# Substitutions in a helical minibinder against a Sorangium DUF7716 protein

The binder covered a mixed surface on its target, a DUF7716 domain-containing protein from Sorangium. A helical face with exposed aromatic side chains lay between an acidic loop on one side and, on the other, short strands and an arginine-rich loop. The second and third helices of the 79-residue binder lay across this surface.

Target sequence: MGTPLLKEVLQNWQKYEPDDDIYVPSGTIVTLDTPVTILPFDRHRPRRFEDLEYILSFEQVRDAIVGLEAQLRRETSAEERLAAVLHYARYDAFIDPQHVSVGRLRE

Starting binder sequence: MLEEIEELIREWKDDPEIMKFIFRKLNYLLAAIRRMIRRGESPEFVAEIFEIHLGAVIRDIKFRIRREGGWRRERRLRR

Predicted complex (target, then binder):
Amino acid sequence: MGTPLLKEVLQNWQKYEPDDDIYVPSGTIVTLDTPVTILPFDRHRPRRFEDLEYILSFEQVRDAIVGLEAQLRRETSAEERLAAVLHYARYDAFIDPQHVSVGRLRE
Amino acid sequence: MLEEIEELIREWKDDPEIMKFIFRKLNYLLAAIRRMIRRGESPEFVAEIFEIHLGAVIRDIKFRIRREGGWRRERRLRR
Repeated sequence: MGTPLLKEVLQNWQKYEPDDDIYVPSGTIVTLDTPVTILPFDRHRPRRFEDLEYILSFEQVRDAIVGLEAQLRRETSAEERLAAVLHYARYDAFIDPQHVSVGRLRE
Repeated sequence: MLEEIEELIREWKDDPEIMKFIFRKLNYLLAAIRRMIRRGESPEFVAEIFEIHLGAVIRDIKFRIRREGGWRRERRLRR
């Protein structure tokens, strides 16, 4: 229908195909309100094209979120999922649970 | 699961970019496990998290291999 927001995608990550890729507008700060473009895997598609930039596949999103939730022993918020996903995309590593909890003052 | 890592290393040992990625992922995994041990997490919990993370590392390596051709071609076209 329209372009889903990253918040919706992270809240509903299980509904997406593991092999699908998530792209965001190049050169922007990625937030929960960032519109995302979801494309099927294509080995020939570059990391950046048409002002879009690859972040992760849904298999990697799953792994980042499931890995964090296993360490925390609880479900995570959209904000925590964003932190985990962006950390994984940037560093190829699981986010440290201590860094996720620092930003949660209201809950 | 260790057998899968051994097979990936054996298959890709002559590709320096893939091998660099494999060792980077394994070093990150080791660092994460050491932090849990320093925090005093139980051995049972550490083992559980290790298994979850290692599975993800294996999938990530396989994913990187599948995609590397396109990203290498892009780098060749840029100066």

All structures and binding effects described here were computed, not measured. Each mutant was made from, and compared with, the baseline, meaning the best design up to that point. Substituted residues always belong to the binder, and the partners they contact belong to the target.

## The central helical face and its margins

The first mutant combined F21M and A56K. Binder F21 had only grazed target D92, while A56 sat against D63 and F94. The result was a large predicted loss, and the starting design remained the baseline. No reliable pose emerged. Lysine may have been too long for the space alanine filled, although its effect was not separated from that of F21M.

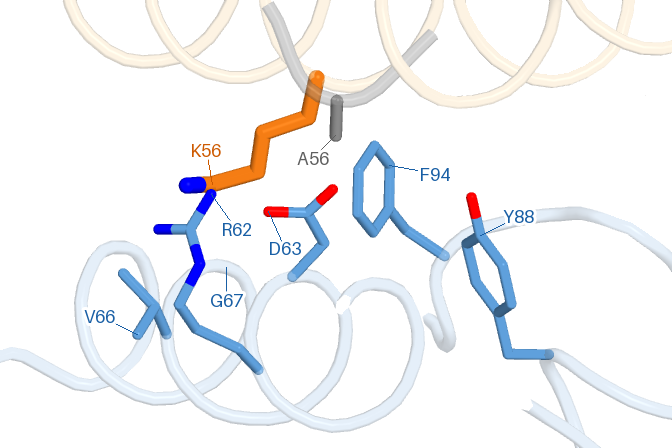
Binder substitution A56K near target D63 and F94, with the old side chain in gray, the new one in orange and target residues in blue. Dashes in these pictures mark polar contacts in a single prediction; the description keeps to bonds found in a majority of the models.

I52W and W71D replaced two lightly engaged residues, I52 near target G67 and A70, and W71 near R45. This pair was predicted to destabilize the complex severely. W52 lay against V66 and G67, and D71 formed a salt bridge with R43, while binder R66 lost its packing on F41. These contacts did not readily explain so large a loss.

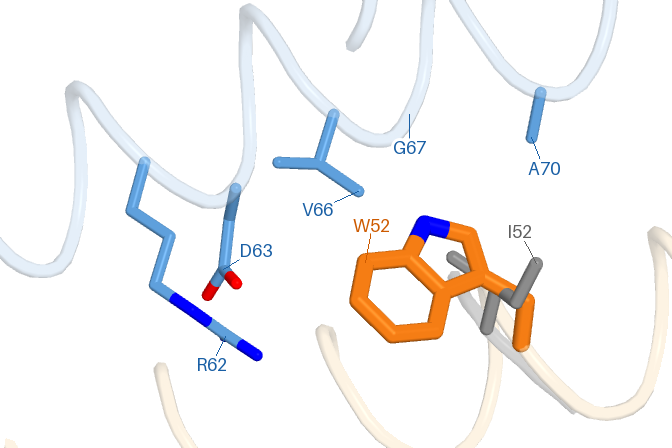
I52W beside target V66, G67 and A70.

R39L removed an arginine that paired with target D96 and rested on Q98, and G70Q altered a glycine that skimmed R43. A predicted loss followed. L39 hardly reached Q98, and Q70 gained no firm contact. The likeliest cost was the salt bridge to D96, which leucine cannot form.

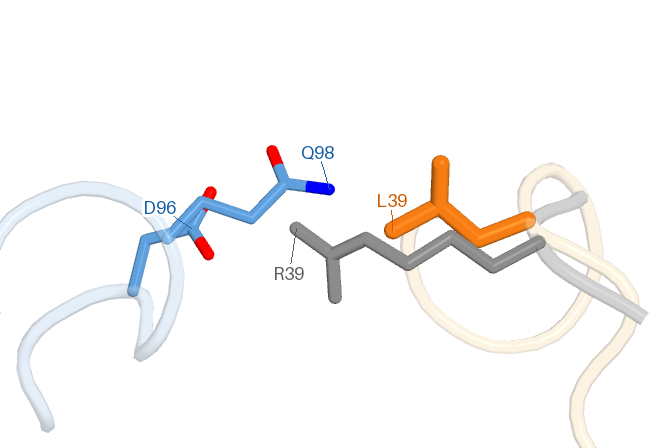
R39L with target D96 and Q98.

K25F was paired with R59Y. Binder K25 had hydrogen-bonded to target Y88 and the D92 backbone, and R59 had formed salt bridges with E59 and D63. The predicted loss was large, and the mutant could not be placed on the target with confidence. Removing two positive charges from an acidic surface was a plausible cause.

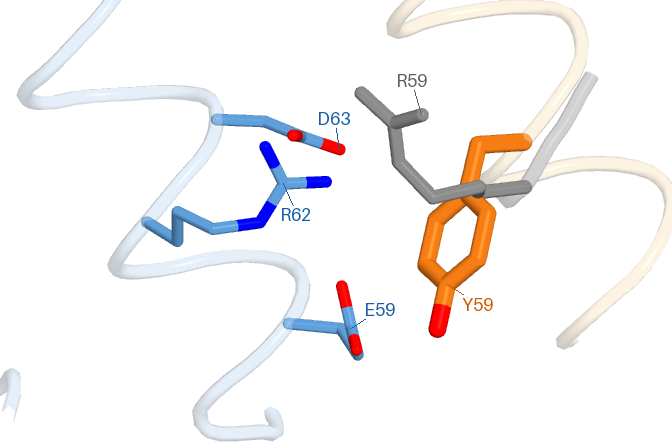
R59Y facing target E59, R62 and D63.

## The acidic loop and the two ends of helix 3

Y28N changed a tyrosine lying on target D92 and A93, and R67K changed an arginine that paired with D21 and lay on F41. Together they were predicted to stabilize the complex, and the mutant became the baseline. N28 hydrogen-bonded to the backbone of Y91 and D92 while still touching A93. K67 kept both of arginine's contacts, though it sat near the like charge of R45. A slimmer side chain may have fitted better at either site, but the credit could not be divided.

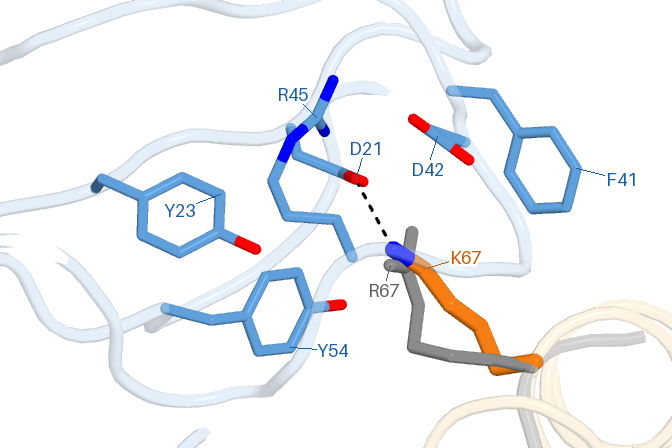
R67K among target D21, F41, R45 and Y54.

F45G and E74R lay at opposite ends of helix 3. Binder F45 had packed against target Q71 and R73, while E74 touched P46 and accepted a hydrogen bond from the R47 backbone. The mutant showed a predicted loss. G45 scarcely met R73, and R74 found no stable partner. Glycine presumably left the packing surface bare, and arginine was probably ill suited to an already basic loop.

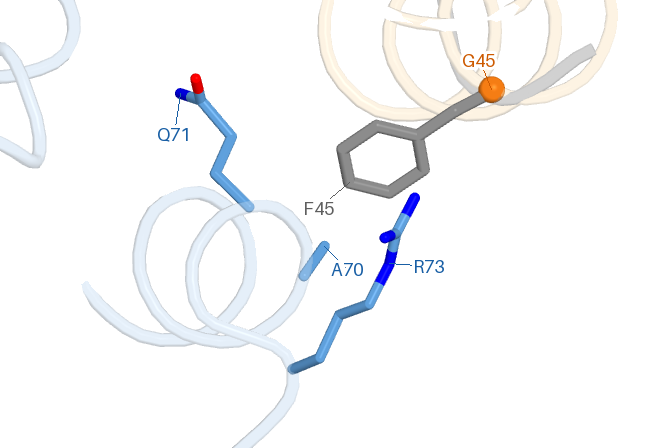
F45G next to target A70, Q71 and R73.

R39T and R66I replaced two binder arginines, the first paired with target D96, the second paired with D19 and resting on F41. The complex was predicted to be less stable. T39 barely reached Q98, and I66 retained only the F41 contact. Salt bridges appeared elsewhere, including one from binder E41 to target R73, but apparently did not repay the two that were lost.

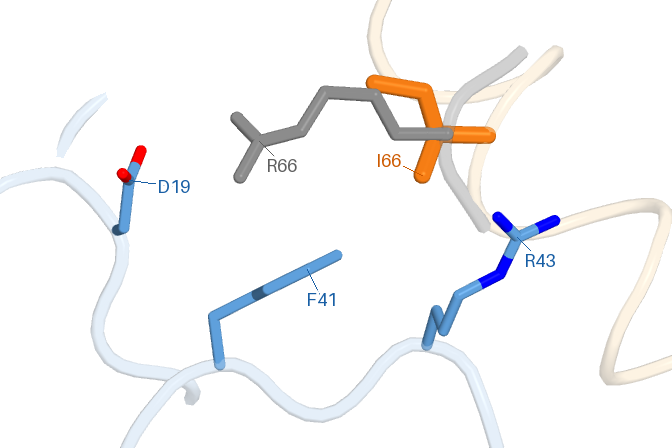
R66I with target D19, F41 and R43.

F45Y alone added a hydroxyl to the ring that lay on target Q71 and R73. It produced a predicted loss. Y45 still packed against Q71 and hydrogen-bonded to its backbone, but no longer packed against R73. The new bond may have drawn the ring away from a better position.

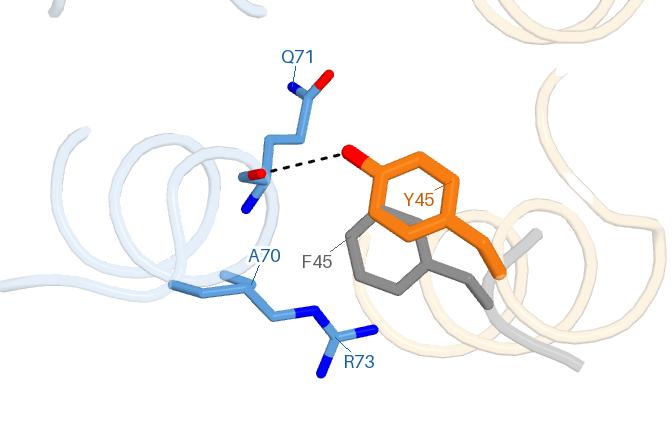
F45Y alongside target A70, Q71 and R73.

## The strands and the aromatic patch

A32L enlarged a binder residue with no persistent target contact, and K67R restored arginine where lysine paired with D21 and lay on F41. The combination gave a large predicted loss. L32 reached Q71, and R67 kept the salt bridge while touching F41 and Y54. However, binder F63 lost its packing on F41, and R39 its packing on Q98. Added bulk at either site may have displaced neighboring contacts.

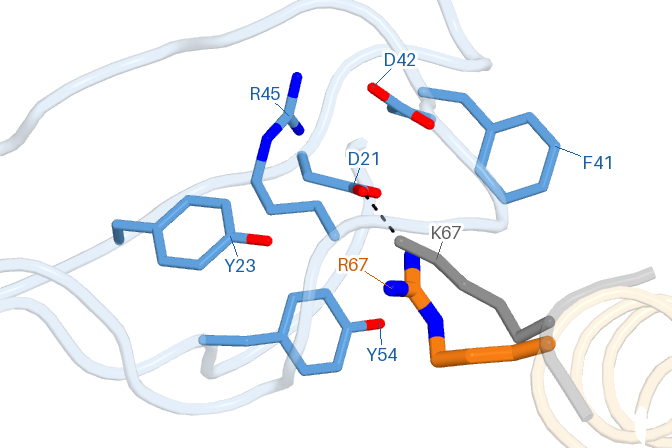
K67R near target D21, F41 and Y54.

The single substitution F63L replaced a ring that packed against target F41 and S57. It brought a predicted gain and was carried into the baseline. L63 rested on Q60 instead, and binder K67 no longer sat close to target R45. The smaller side chain may have let this end of the helix settle more favorably. In the new baseline, K67 also touched Y54, and binder W71 lay on P46, R47 and Y54.

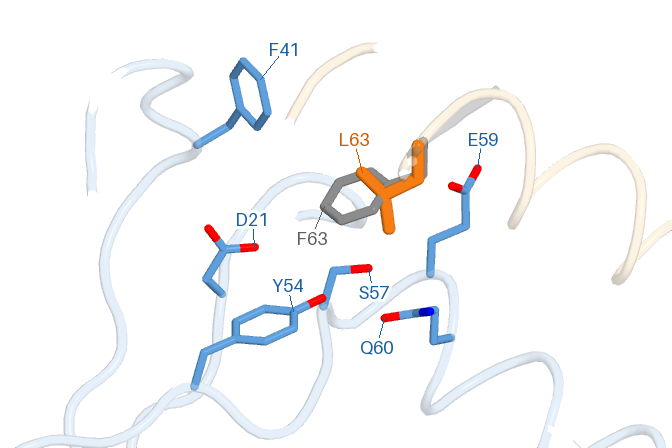
F63L among target F41, S57 and Q60.

R59V was combined with K67R. Binder R59 had touched target E59 and paired with D63, near the like charge of R62, while K67 engaged D21, F41 and Y54. Strong destabilization was predicted. V59 kept only the E59 packing, whereas R67 reproduced lysine's contacts. Farther along, binder G70 lost a backbone hydrogen bond to R43, and W71 left P46 and R47. Both the missing D63 salt bridge and the loosened loop could have contributed.

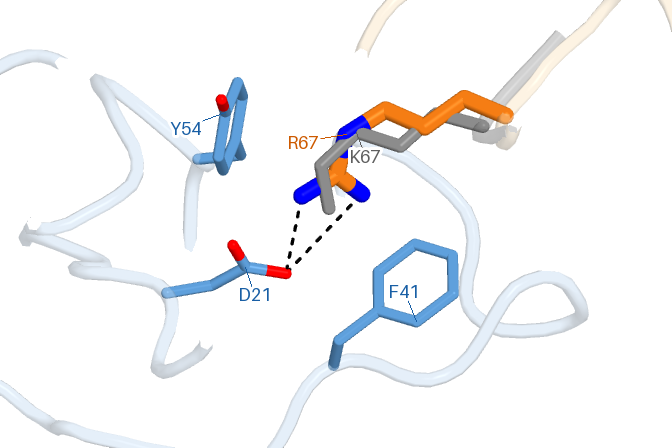
K67R with target D21, F41 and Y54.

## The flanks of the helical face

F45Y, at the ring contacting target Q71 and R73, was next combined with R73D, which replaced a binder arginine near target R43. Predicted binding was essentially unchanged, and the baseline was kept. Y45 bonded to the Q71 backbone and this time retained both packing partners, while D73 only brushed R43. Relief of charge repulsion may have offset a cost of the tyrosine.

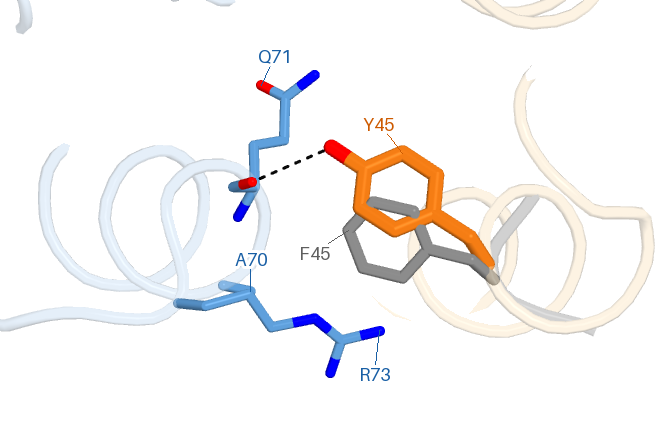
F45Y beside target Q71 and R73.

N28I removed the asparagine bonded to the backbone of target Y91 and D92, and I52F enlarged a residue that just reached G67 and A70. There was no appreciable predicted gain or loss, so neither was retained. I28 packed against D92 and A93, and F52 spread over D63, V66, G67 and F94. Binder H53 lost a hydrogen bond to Q71. The added packing may simply have balanced the lost polar contacts.

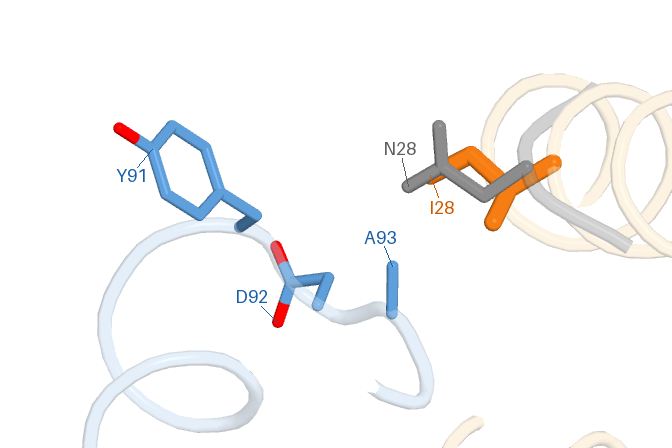
N28I against target Y91, D92 and A93.

Another mutant joined F45Y, over target Q71 and R73, with R59E, which reversed the charge of the arginine paired with D63. It suffered a large predicted loss and yielded no dependable pose. Since tyrosine at binder position 45 had been far less damaging before, the likelier cause was a glutamate facing the acidic E59 and D63.

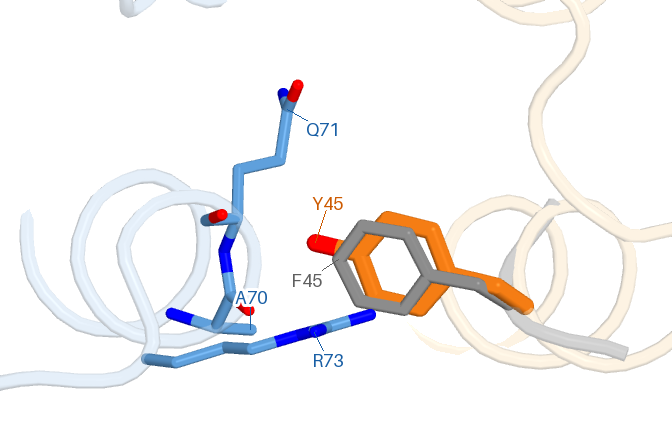
F45Y near target Q71 and R73, with the mutant laid onto the earlier design's pose.

F45H changed the same ring on Q71 and R73, while L63F replaced the leucine resting on target Q60. The pair was predicted to destabilize the complex. H45 kept both partners and bonded to the A70 backbone. F63 returned to F41 and S57, and binder K67 and W71 both lost contact with Y54. Phenylalanine may have hindered their approach, although histidine could also have carried a cost.

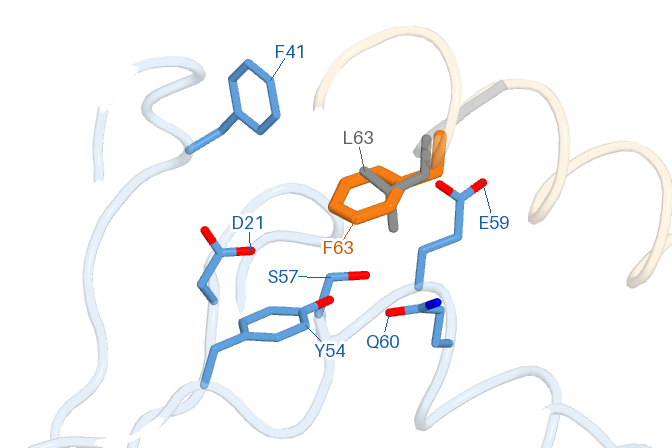
L63F among target F41, Y54, S57 and Q60.

## The basic loop and neighboring contacts

I52L altered the isoleucine at the fringe of target G67 and A70, and G70A replaced the glycine whose backbone bonded to R43. The outcome was a predicted gain, and both entered the baseline. L52 packed against V66, A70 met H44, and binder E74 added packing on R47. Both new residues favor helices more than those they replaced, which may have helped alongside the new contacts. Neither was tested alone.

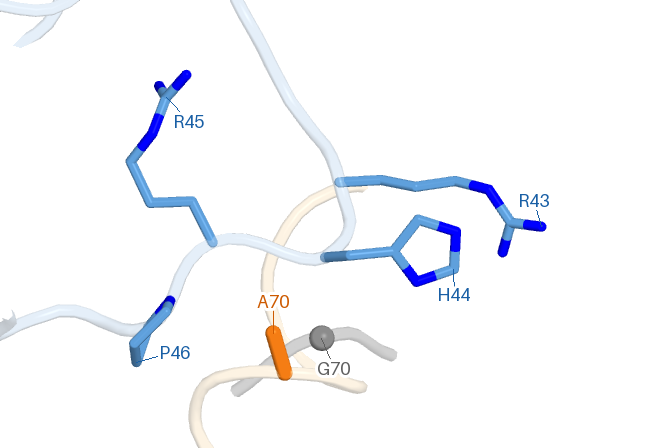
G70A beside target R43, H44, R45 and P46.

N28K exchanged the asparagine that touched target A93 and bonded to the Y91 and D92 backbone. Predicted stability stayed about level, and asparagine was kept. K28 retained only the A93 contact, while binder R24 picked up a hydrogen bond to the Y91 backbone. Asparagine's bonds therefore seemed dispensable, or at least replaceable by a neighbor's.

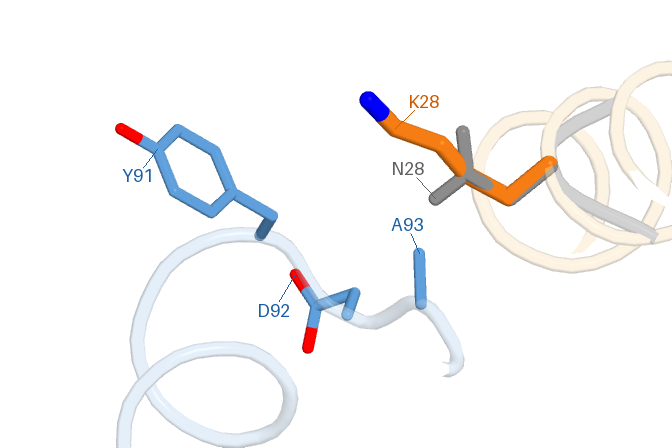
N28K with target Y91, D92 and A93.

W71Y reduced the ring system that lay across target P46, R47 and Y54. This change led to a predicted loss. Y71 touched and hydrogen-bonded to R47 but missed the other two, and binder E74 lost its R47 packing and its bonds to the R47 and R48 backbone. The broader indole probably held the helix end where E74 could engage the loop.

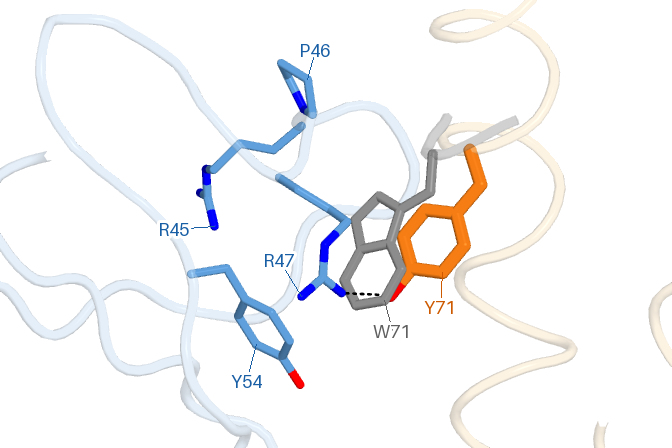
W71Y near target P46, R47 and Y54.

L52I and L63F reverted the two leucines that packed against target V66 and Q60, respectively. Destabilization was predicted, and the baseline stood. I52 again barely met G67 and A70, while F63 touched F41, Y54 and S57. The result agreed with the earlier preference for leucine at position 63, though losing the V66 contact may also have mattered.

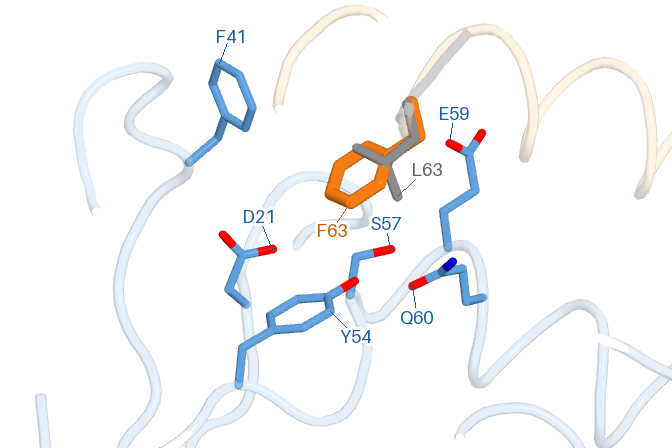
L63F with target F41, Y54, S57 and Q60.

## The complete interface

The best design carried Y28N, I52L, F63L, R67K and G70A. It showed a large predicted gain over the starting binder, and its interface was modelled with confidence.

Final binder sequence: MLEEIEELIREWKDDPEIMKFIFRKLNNLLAAIRRMIRRGESPEFVAEIFELHLGAVIRDIKLRIRKEGAWRRERRLRR

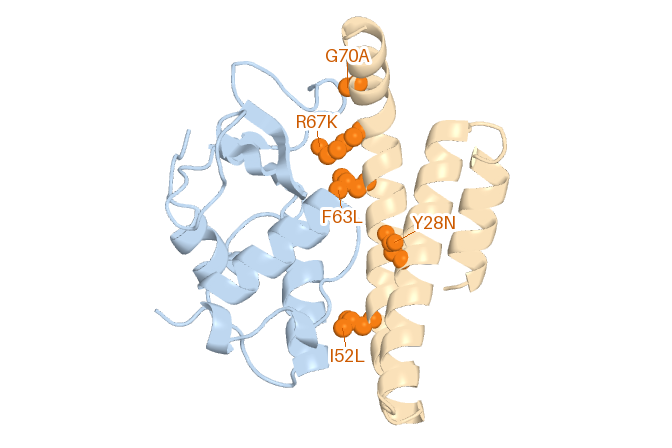
The final complex, with the target in pale blue, the binder in pale orange and side chains that differ from the start as orange spheres.

The predictions favored positive binder side chains opposite the target's acidic residues: R24 and K25 at D92, R35 and R39 at D96, R59 at D63, R66 at D19 and K67 at D21. Every mutant that removed the positive charge at position 25, 39, 59 or 66 showed a predicted loss, largest for 25 and 59, although each carried a second substitution. Lysine fared better than arginine at 67, likewise only in paired changes.

Among these charges, the predictions favored well-fitted packing over sheer size: F45 on target Q71 and R73, L52 on V66, a small A56 against D63 and F94, and L63 on Q60. At the basic loop they favored binder A70, a broad W71 and an acidic E74 able to accept backbone hydrogen bonds. Position 28 tolerated asparagine, lysine and, in a paired change, isoleucine. Single substitutions argued against tyrosine at 45 or 71 and phenylalanine at 63, while paired ones cautioned against bulk at 32 or 56, a negative charge at 59 and a positive charge at 74.